Designing an antibody Fv against a putative Se/S carrier protein from Cryptobacterium curtum

An arginine near the end of a helix is the most distinctive residue at this site, offering a long stem to pack against and a charged tip to pair with. It belongs to our target, a putative Se/S carrier protein-like domain-containing protein from Cryptobacterium curtum, of which the sequence below may be a single domain. All structures and changes in binding described here are computed predictions, and none has been measured.

Target: MSSAGSALHKEHLIVPFDSTTDALALQACAQRYGLVGRLIPIPRTLSAGCGMAWKEPVAHRSLLEATLAAENLEHSAIVQMRLR

Starting Fv: VH: QVQLQQSDAELVKPGASVKISCKASGYTSIPYMMHWVKQKPEQGLEWIGYIITDDGDTKYNEKFKGKATLTADKSSSTAYMQLNSLTSEDSAVYFCKMIPLDYWGQGTTLTVSS VL: DIVMTQSQKFMSTSLGNRVSVTCKASQNIITSVAWFQQKPGQSPKTLIYSATKRHSGVPDRFTGSGSGTDFTLTINNVQSEDLAEYFCQQDYQPPETFGGGTKLEIK

Co-folded model of the target and the binder:
Amino acid sequence: MSSAGSALHKEHLIVPFDSTTDALALQACAQRYGLVGRLIPIPRTLSAGCGMAWKEPVAHRSLLEATLAAENLEHSAIVQMRLR
Amino acid sequence: QVQLQQSDAELVKPGASVKISCKASGYTSIPYMMHWVKQKPEQGLEWIGYIITDDGDTKYNEKFKGKATLTADKSSSTAYMQLNSLTSEDSAVYFCKMIPLDYWGQGTTLTVSS
Amino acid sequence: DIVMTQSQKFMSTSLGNRVSVTCKASQNIITSVAWFQQKPGQSPKTLIYSATKRHSGVPDRFTGSGSGTDFTLTINNVQSEDLAEYFCQQDYQPPETFGGGTKLEIK
Repeated sequence: MSSAGSALHKEHLIVPFDSTTDALALQACAQRYGLVGRLIPIPRTLSAGCGMAWKEPVAHRSLLEATLAAENLEHSAIVQMRLR
Repeated sequence: QVQLQQSDAELVKPGASVKISCKASGYTSIPYMMHWVKQKPEQGLEWIGYIITDDGDTKYNEKFKGKATLTADKSSSTAYMQLNSLTSEDSAVYFCKMIPLDYWGQGTTLTVSS
Repeated sequence: DIVMTQSQKFMSTSLGNRVSVTCKASQNIITSVAWFQQKPGQSPKTLIYSATKRHSGVPDRFTGSGSGTDFTLTINNVQSEDLAEYFCQQDYQPPETFGGGTKLEIK
């Protein structure tokens, strides 16, 4: 992606959730673990249906994985995507 | 088992600076955060902020911006908190706490006395 | 800032009893509550995180409950070593804040 394109889209980690309960649990503990992302509707490129995902900067991969394990949250495979 | 060892108690004069250390030992195979907490007998517990030891990112309680500076040295598994322009209001016990493992250091007593 | 209120500053009980320490948040914090035990002259020890999850090595007679704004730490079968001060903390949003503490005395 060009320098101009990079300014509009940045690499993020996307954690899809099947369960609203697990998605909200991640939101509730994000501050505790130093996560800076937020819940978003699941990107249409990953699913045609409804659902929630967590969006986190790619630099936080290890922190995000540690959080999901420590809180024992169920989720679908983490996907790296360029998002605004 | 993870153990957090903090530096010894400090007796200092007003206006000085101090740097408190918190060394992690044991298995720390995952990234972690070091939180710092101030405890005064009459005022309870106050959250100062945290540092993410992997990349050095910090977040501060606004009350402590300019007072506290958090740093970390990955190679020695040691986090530091520097307190500047000390006054008697800074006299307290300061704790480090590691997340996600949720272990506390033993505390470092700071006494600021003229 | 989110205010965490522990309305009881002191509680007294007898060995073997059940006691509940309460904590109220000034806004909905979902389950972002931790509970700590602090004995005189010692550092805090984490008992409960995420409102209900027991920290490693904590006896199962300590339980956490609640969500939203009202949270409870329950100690079943109180033992002599439970003489301590108990604090709640929210870690939902910065600045993280603590309750004022509840001192448990055992007769």

Numbering is sequential along each chain, and binder residues are marked VH or VL. The arginine is target R32. It lies in a helical stretch with Q27, A28, Q31 and Y33, followed by G34 in a loop. Target H60, also in a loop, and the helical S62, L63, A66, A70 and E71 complete the site.

In the starting model, VL D91 and VH D102 form salt bridges with target R32, while VH M33, I99 and P100 pack against target Y33. VL E96 hydrogen-bonds to target Q31, and VL S50 and K53 engage target E71. Each variant is compared with the reference, the best design so far, which is initially this Fv.

1. The swap VH Y50W, in CDR-H2, reduces predicted binding. The tyrosine only grazes target Q31 and G34, and the tryptophan has no reliable placement in the model. Its larger ring system may be hard to fit beside the end of the target helix, although no specific clash is established. The tyrosine stays.

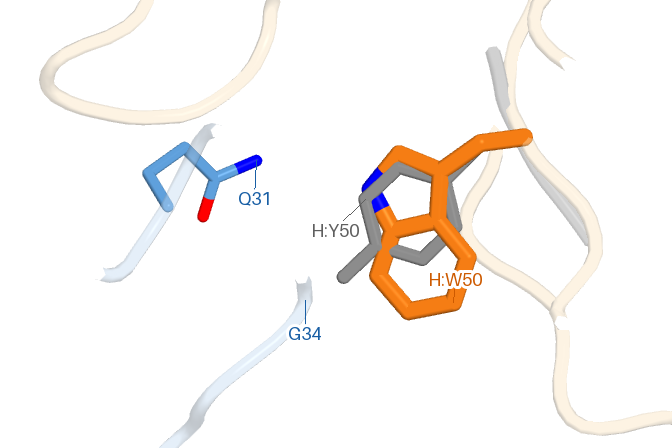
VH Y50W near target Q31 and G34, with the old side chain in gray, the new one in orange and target residues in blue. Each close-up shows one of several predicted models, with close polar atoms joined by dashes; the text counts only contacts that most of the models share.

2. Combining VH D57E in CDR-H2 with VL T31D in CDR-L1 gives a variant that ranks lower. In the reference, VH D57 has marginal contact with target H60, and VL T31 with target A28. One swap lengthens an acidic side chain, and the other adds a negative charge beside a small nonpolar residue. The modelled pose is uncertain, and this variant alone cannot tell us which swap is responsible. Neither is kept.

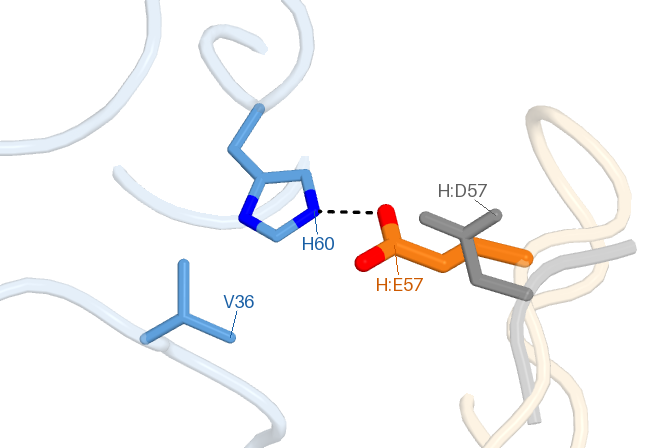
VH D57E with target V36 and H60.

3. With VL Q93S in CDR-L3, predicted binding is essentially unchanged. Glutamine brushes against target Q31, and the shorter serine does the same. Little seems to depend on the long amide side chain here, and the reference remains as it was.

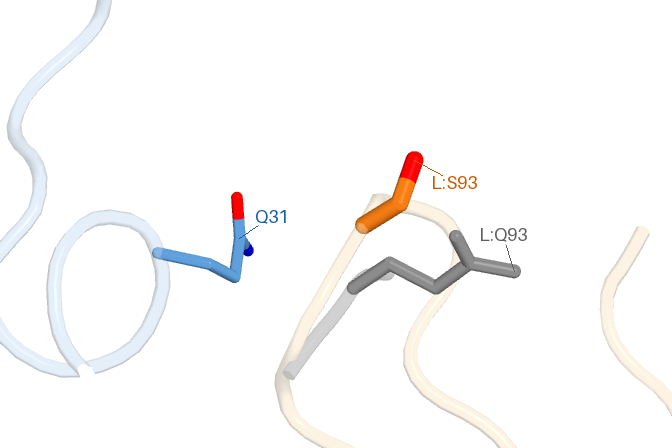
VL Q93S beside target Q31.

4. VL I30F, in CDR-L1, underperforms in silico. The isoleucine packs against target A28, whereas the phenylalanine cannot be placed with confidence. Both are hydrophobic, so shape is a plausible explanation: a compact, branched side chain may sit against this helix more easily than a broad, rigid ring. Isoleucine is retained.

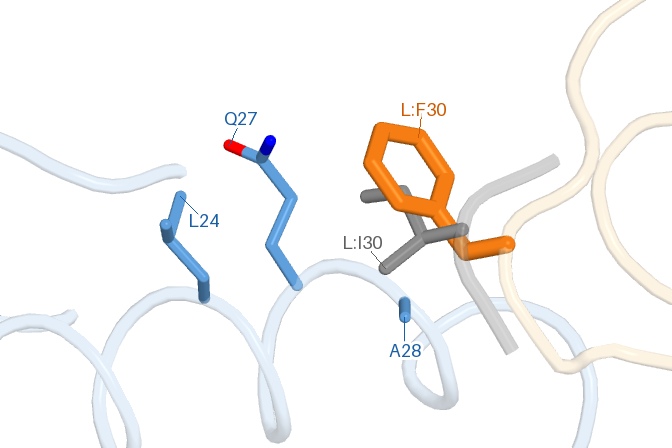
VL I30F alongside target L24, Q27 and A28.

5. In CDR-H3, VH P100A is predicted to be harmful. The proline rests against target Y33, a favorable kind of contact between its ring and an aromatic side chain. Alanine offers less surface and lacks proline's restraint on the backbone. Either loss could matter, but the variant yields no dependable pose to distinguish them, and it is set aside.

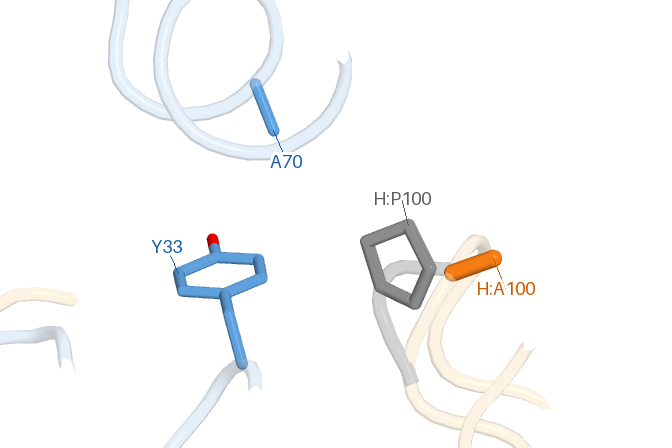
VH P100A laid onto the earlier design's pose, with target Y33 and A70.

6. At the same position, VH P100G ranks below the reference. Glycine has no side chain to offer target Y33 and makes the loop more flexible, and again the pose is unresolved. Together with the alanine result, this suggests that proline contributes packing, a defined loop shape, or both. It stays in place.

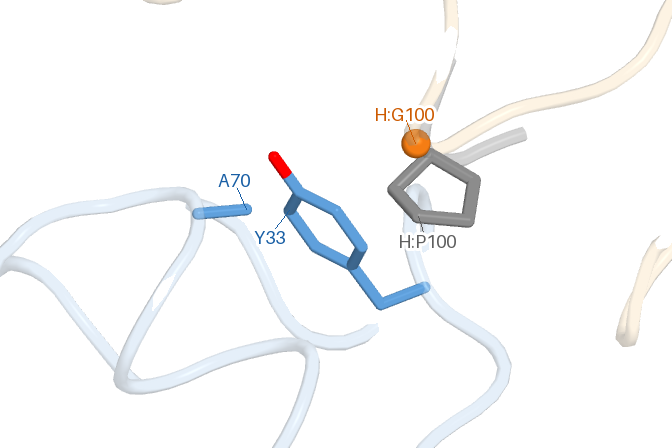
VH P100G superimposed on the earlier design's pose, showing target Y33 and A70.

7. When VL S32N in CDR-L1 is paired with VL Q93G in CDR-L3, the modelled interface deteriorates. VL S32 hydrogen-bonds to the backbone of target A28, while VL Q93 only skims target Q31. Neither replacement settles into a trustworthy position. Asparagine may be too large to reproduce the serine's bond, or glycine may loosen CDR-L3. The two effects cannot be separated, and both swaps are dropped.

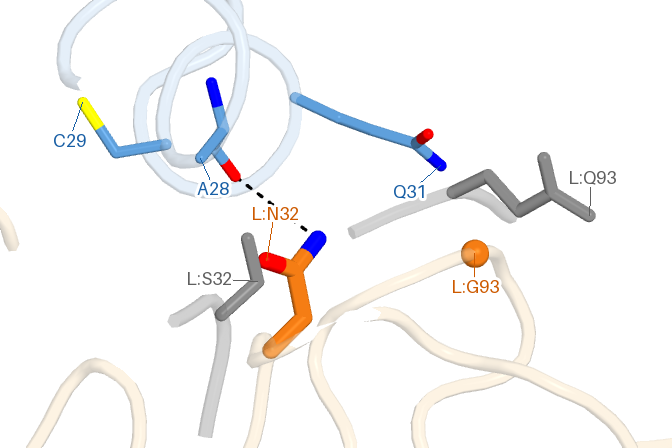
VL S32N and VL Q93G with target A28, C29 and Q31.

8. VH Y50I is predicted to be harmless, ranking about level with the reference. The tyrosine's contact with target Q31 and G34 is slight, and the isoleucine's placement is too uncertain to interpret. Set beside the tryptophan result, this hints that the position tolerates losing the ring better than enlarging it. With no gain, the swap is not adopted.

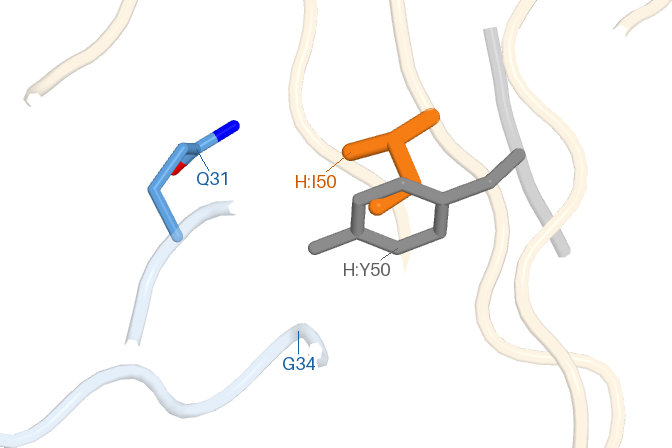
VH Y50I near target Q31 and G34.

9. On its own, VH D57E improves predicted binding. Aspartate hardly reaches target H60, but glutamate forms a hydrogen bond with it. The extra methylene probably brings the carboxylate within range without changing the charge. This also suggests that the loss in variant 2 came from VL T31D, either by itself or through the combination. The design with VH E57 becomes the reference.

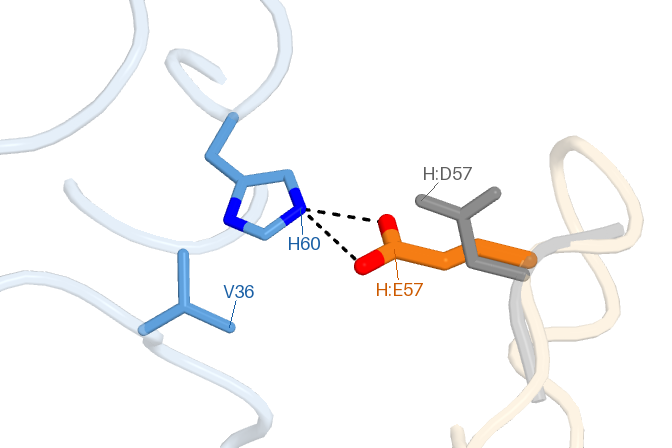
VH D57E shown with target V36 and H60.

10. Nearby in CDR-H2, VH D55N outperforms the new reference in silico. Neither aspartate nor asparagine makes a persistent contact with the target, so the contacts do not explain the gain. Removing a negative charge near VH D54 and E57 might ease repulsion within the loop, but that is conjecture. VH N55 is carried forward.

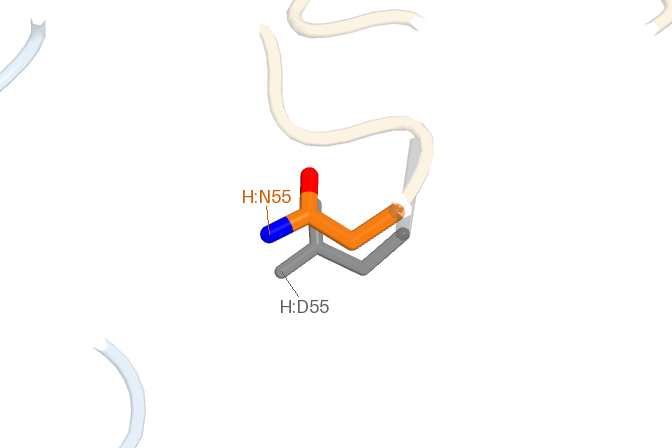
VH D55N, with no target residue close enough to be drawn.

11. VH M33T in CDR-H1 and VL Y92F in CDR-L3 together bring a large improvement in predicted binding. The methionine packs against target Y33 and G34, while threonine keeps the Y33 packing and adds a hydrogen bond to that residue's backbone. VL Y92 lightly touches target Q27 and Q31, and phenylalanine retains only the faint Q31 contact. The surroundings shift too. VH H35 now packs against target R32 and hydrogen-bonds to its backbone, and VH Y50 packs against target G34. Meanwhile, R32 loses its salt bridge to VH D102 and a hydrogen bond to the VH P100 backbone. A shorter, polar residue may let VH settle against the exposed backbone at the helix end, but neither swap is tested alone, so the credit belongs to the pair. Both enter the reference.

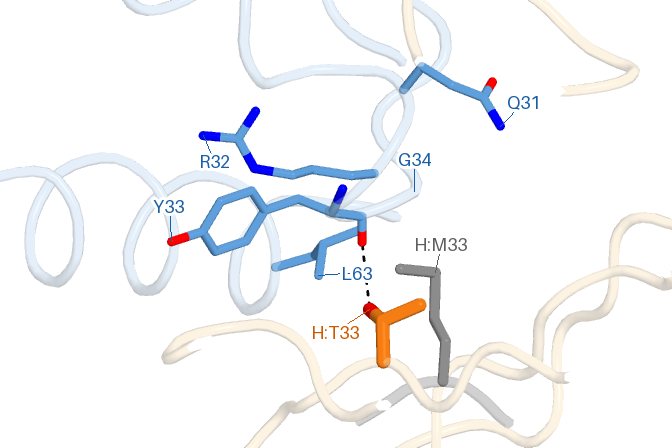
VH M33T with target Q31, R32, Y33, G34 and L63.

12. VL Q93A leaves predicted binding about where it was. Alanine, like glutamine, makes only glancing contact with target Q31. This agrees with the serine result and suggests that a polar group is dispensable here. The reference keeps its glutamine.

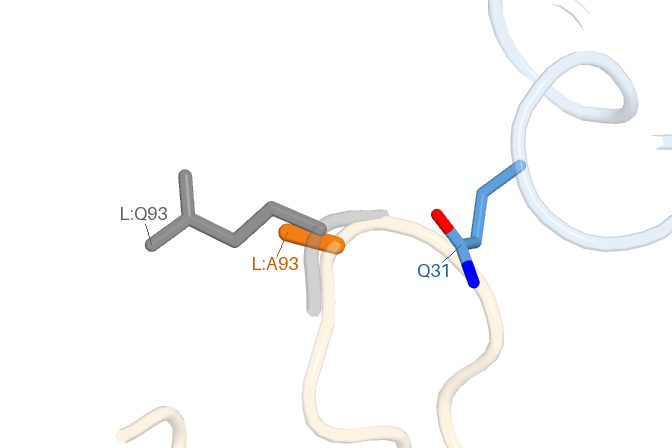
VL Q93A beside target Q31.

13. With VH P31S in CDR-H1 and VL S32L in CDR-L1, predicted binding is sharply reduced. Serine at VH 31 still packs against target S62, as proline does. Leucine at VL 32 packs against target A28 but cannot make the serine's hydrogen bond to its backbone. VL S50, which hydrogen-bonds to target R32 in the current reference, loses that bond as well. These losses make the leucine a natural suspect, consistent with variant 7, though removing the proline could also unsettle CDR-H1. Neither swap is kept.

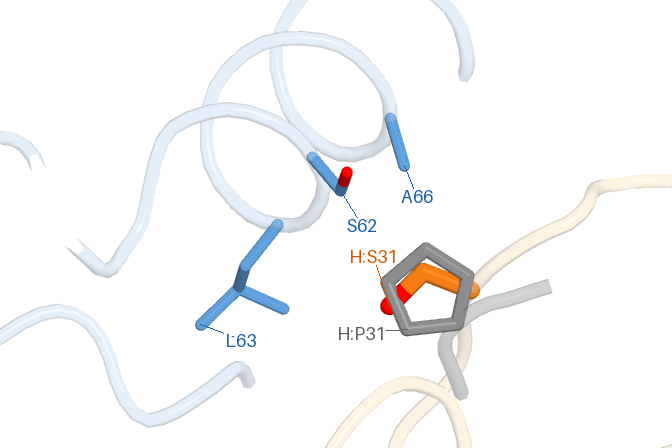
VH P31S with target S62, L63 and A66.

14. The variant carrying VH H35W in CDR-H1 and VL S50R in CDR-L2 ranks far lower. Tryptophan preserves the histidine's packing against target R32 and the hydrogen bond to its backbone. The new VL arginine gives up the serine's bond to R32, instead packing against target C29 and forming a salt bridge with target E71. The salt bridge between VH D102 and R32 also returns. Those gains look attractive, so the contacts alone do not account for the drop. Two bulky replacements may crowd R32, and one brings a like charge close to it. The reference stands.

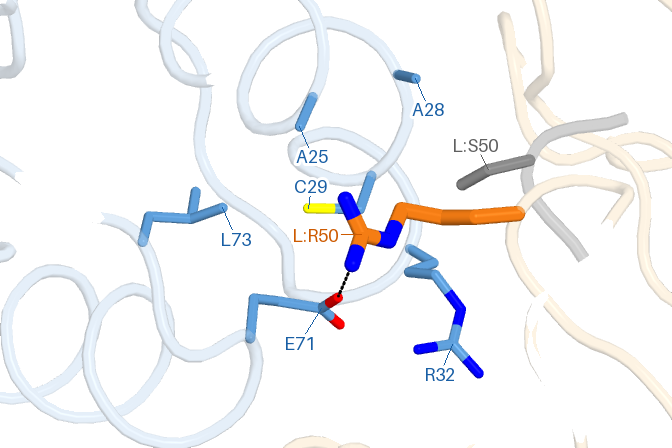
VL S50R among target A25, A28, C29, R32, E71 and L73.

15. VH D54E, in CDR-H2, makes no clear difference to predicted binding. Aspartate just reaches target S62, and glutamate forms a hydrogen bond with it. The same lengthening helps at VH 57, but here the bond may only offset the cost of displacing water and ordering a flexible side chain. The aspartate remains.

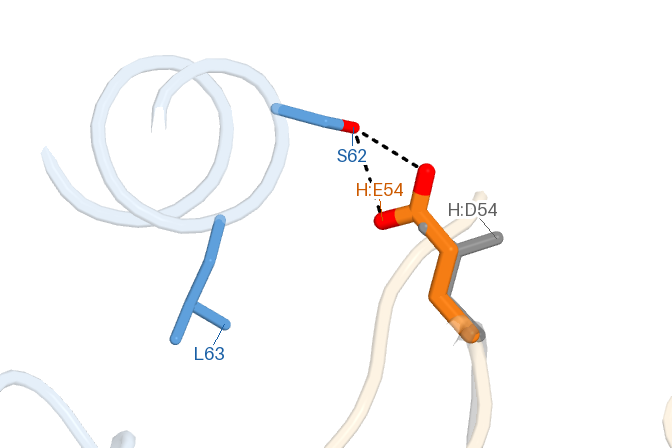
VH D54E near target S62 and L63.

The best design overall is variant 11, which carries VH M33T, D55N and D57E together with VL Y92F. Its predicted binding is far better than that of the starting Fv, and its interface is modelled with confidence.

Final Fv: VH: QVQLQQSDAELVKPGASVKISCKASGYTSIPYTMHWVKQKPEQGLEWIGYIITDNGETKYNEKFKGKATLTADKSSSTAYMQLNSLTSEDSAVYFCKMIPLDYWGQGTTLTVSS VL: DIVMTQSQKFMSTSLGNRVSVTCKASQNIITSVAWFQQKPGQSPKTLIYSATKRHSGVPDRFTGSGSGTDFTLTINNVQSEDLAEYFCQQDFQPPETFGGGTKLEIK

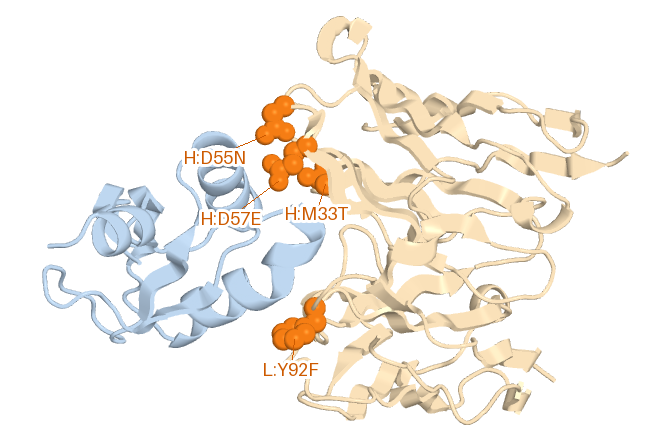
The whole final complex, with the target in pale blue, the binder in pale orange and side chains that differ from the start as orange spheres.

The predictions favor a binder that surrounds target R32 with complementary groups: an acid at VL 91, a small hydroxyl at VL 50, histidine at VH 35 and hydrophobic packing from VH I99. Target Y33 is served by that isoleucine, the ring of VH P100 and VH T33, whose swap helps in combination with VL Y92F. Compact polar side chains appear to suit the target backbone, with VH T33 bonding to Y33 and VL S32 to A28.

Farther out, the models favor glutamate at VH 57 to reach target H60, neutral asparagine at VH 55, and isoleucine at VL 30, which ends up against target Q27. VL P94 and E96 hold target Q31, VH Y50 and I52 cover target G34, and VH P31 meets target S62, though those contacts are less well tested. VL 93 accepts serine or alanine, and VH 54 accepts either acid.

The predictions argue against larger rings at VH 50 or VL 30, shrinking VH P100 and, less directly, adding an acid at VL 31. The paired swaps also caution against enlarging VL S32 or crowding target R32, even when doing so creates a new salt bridge.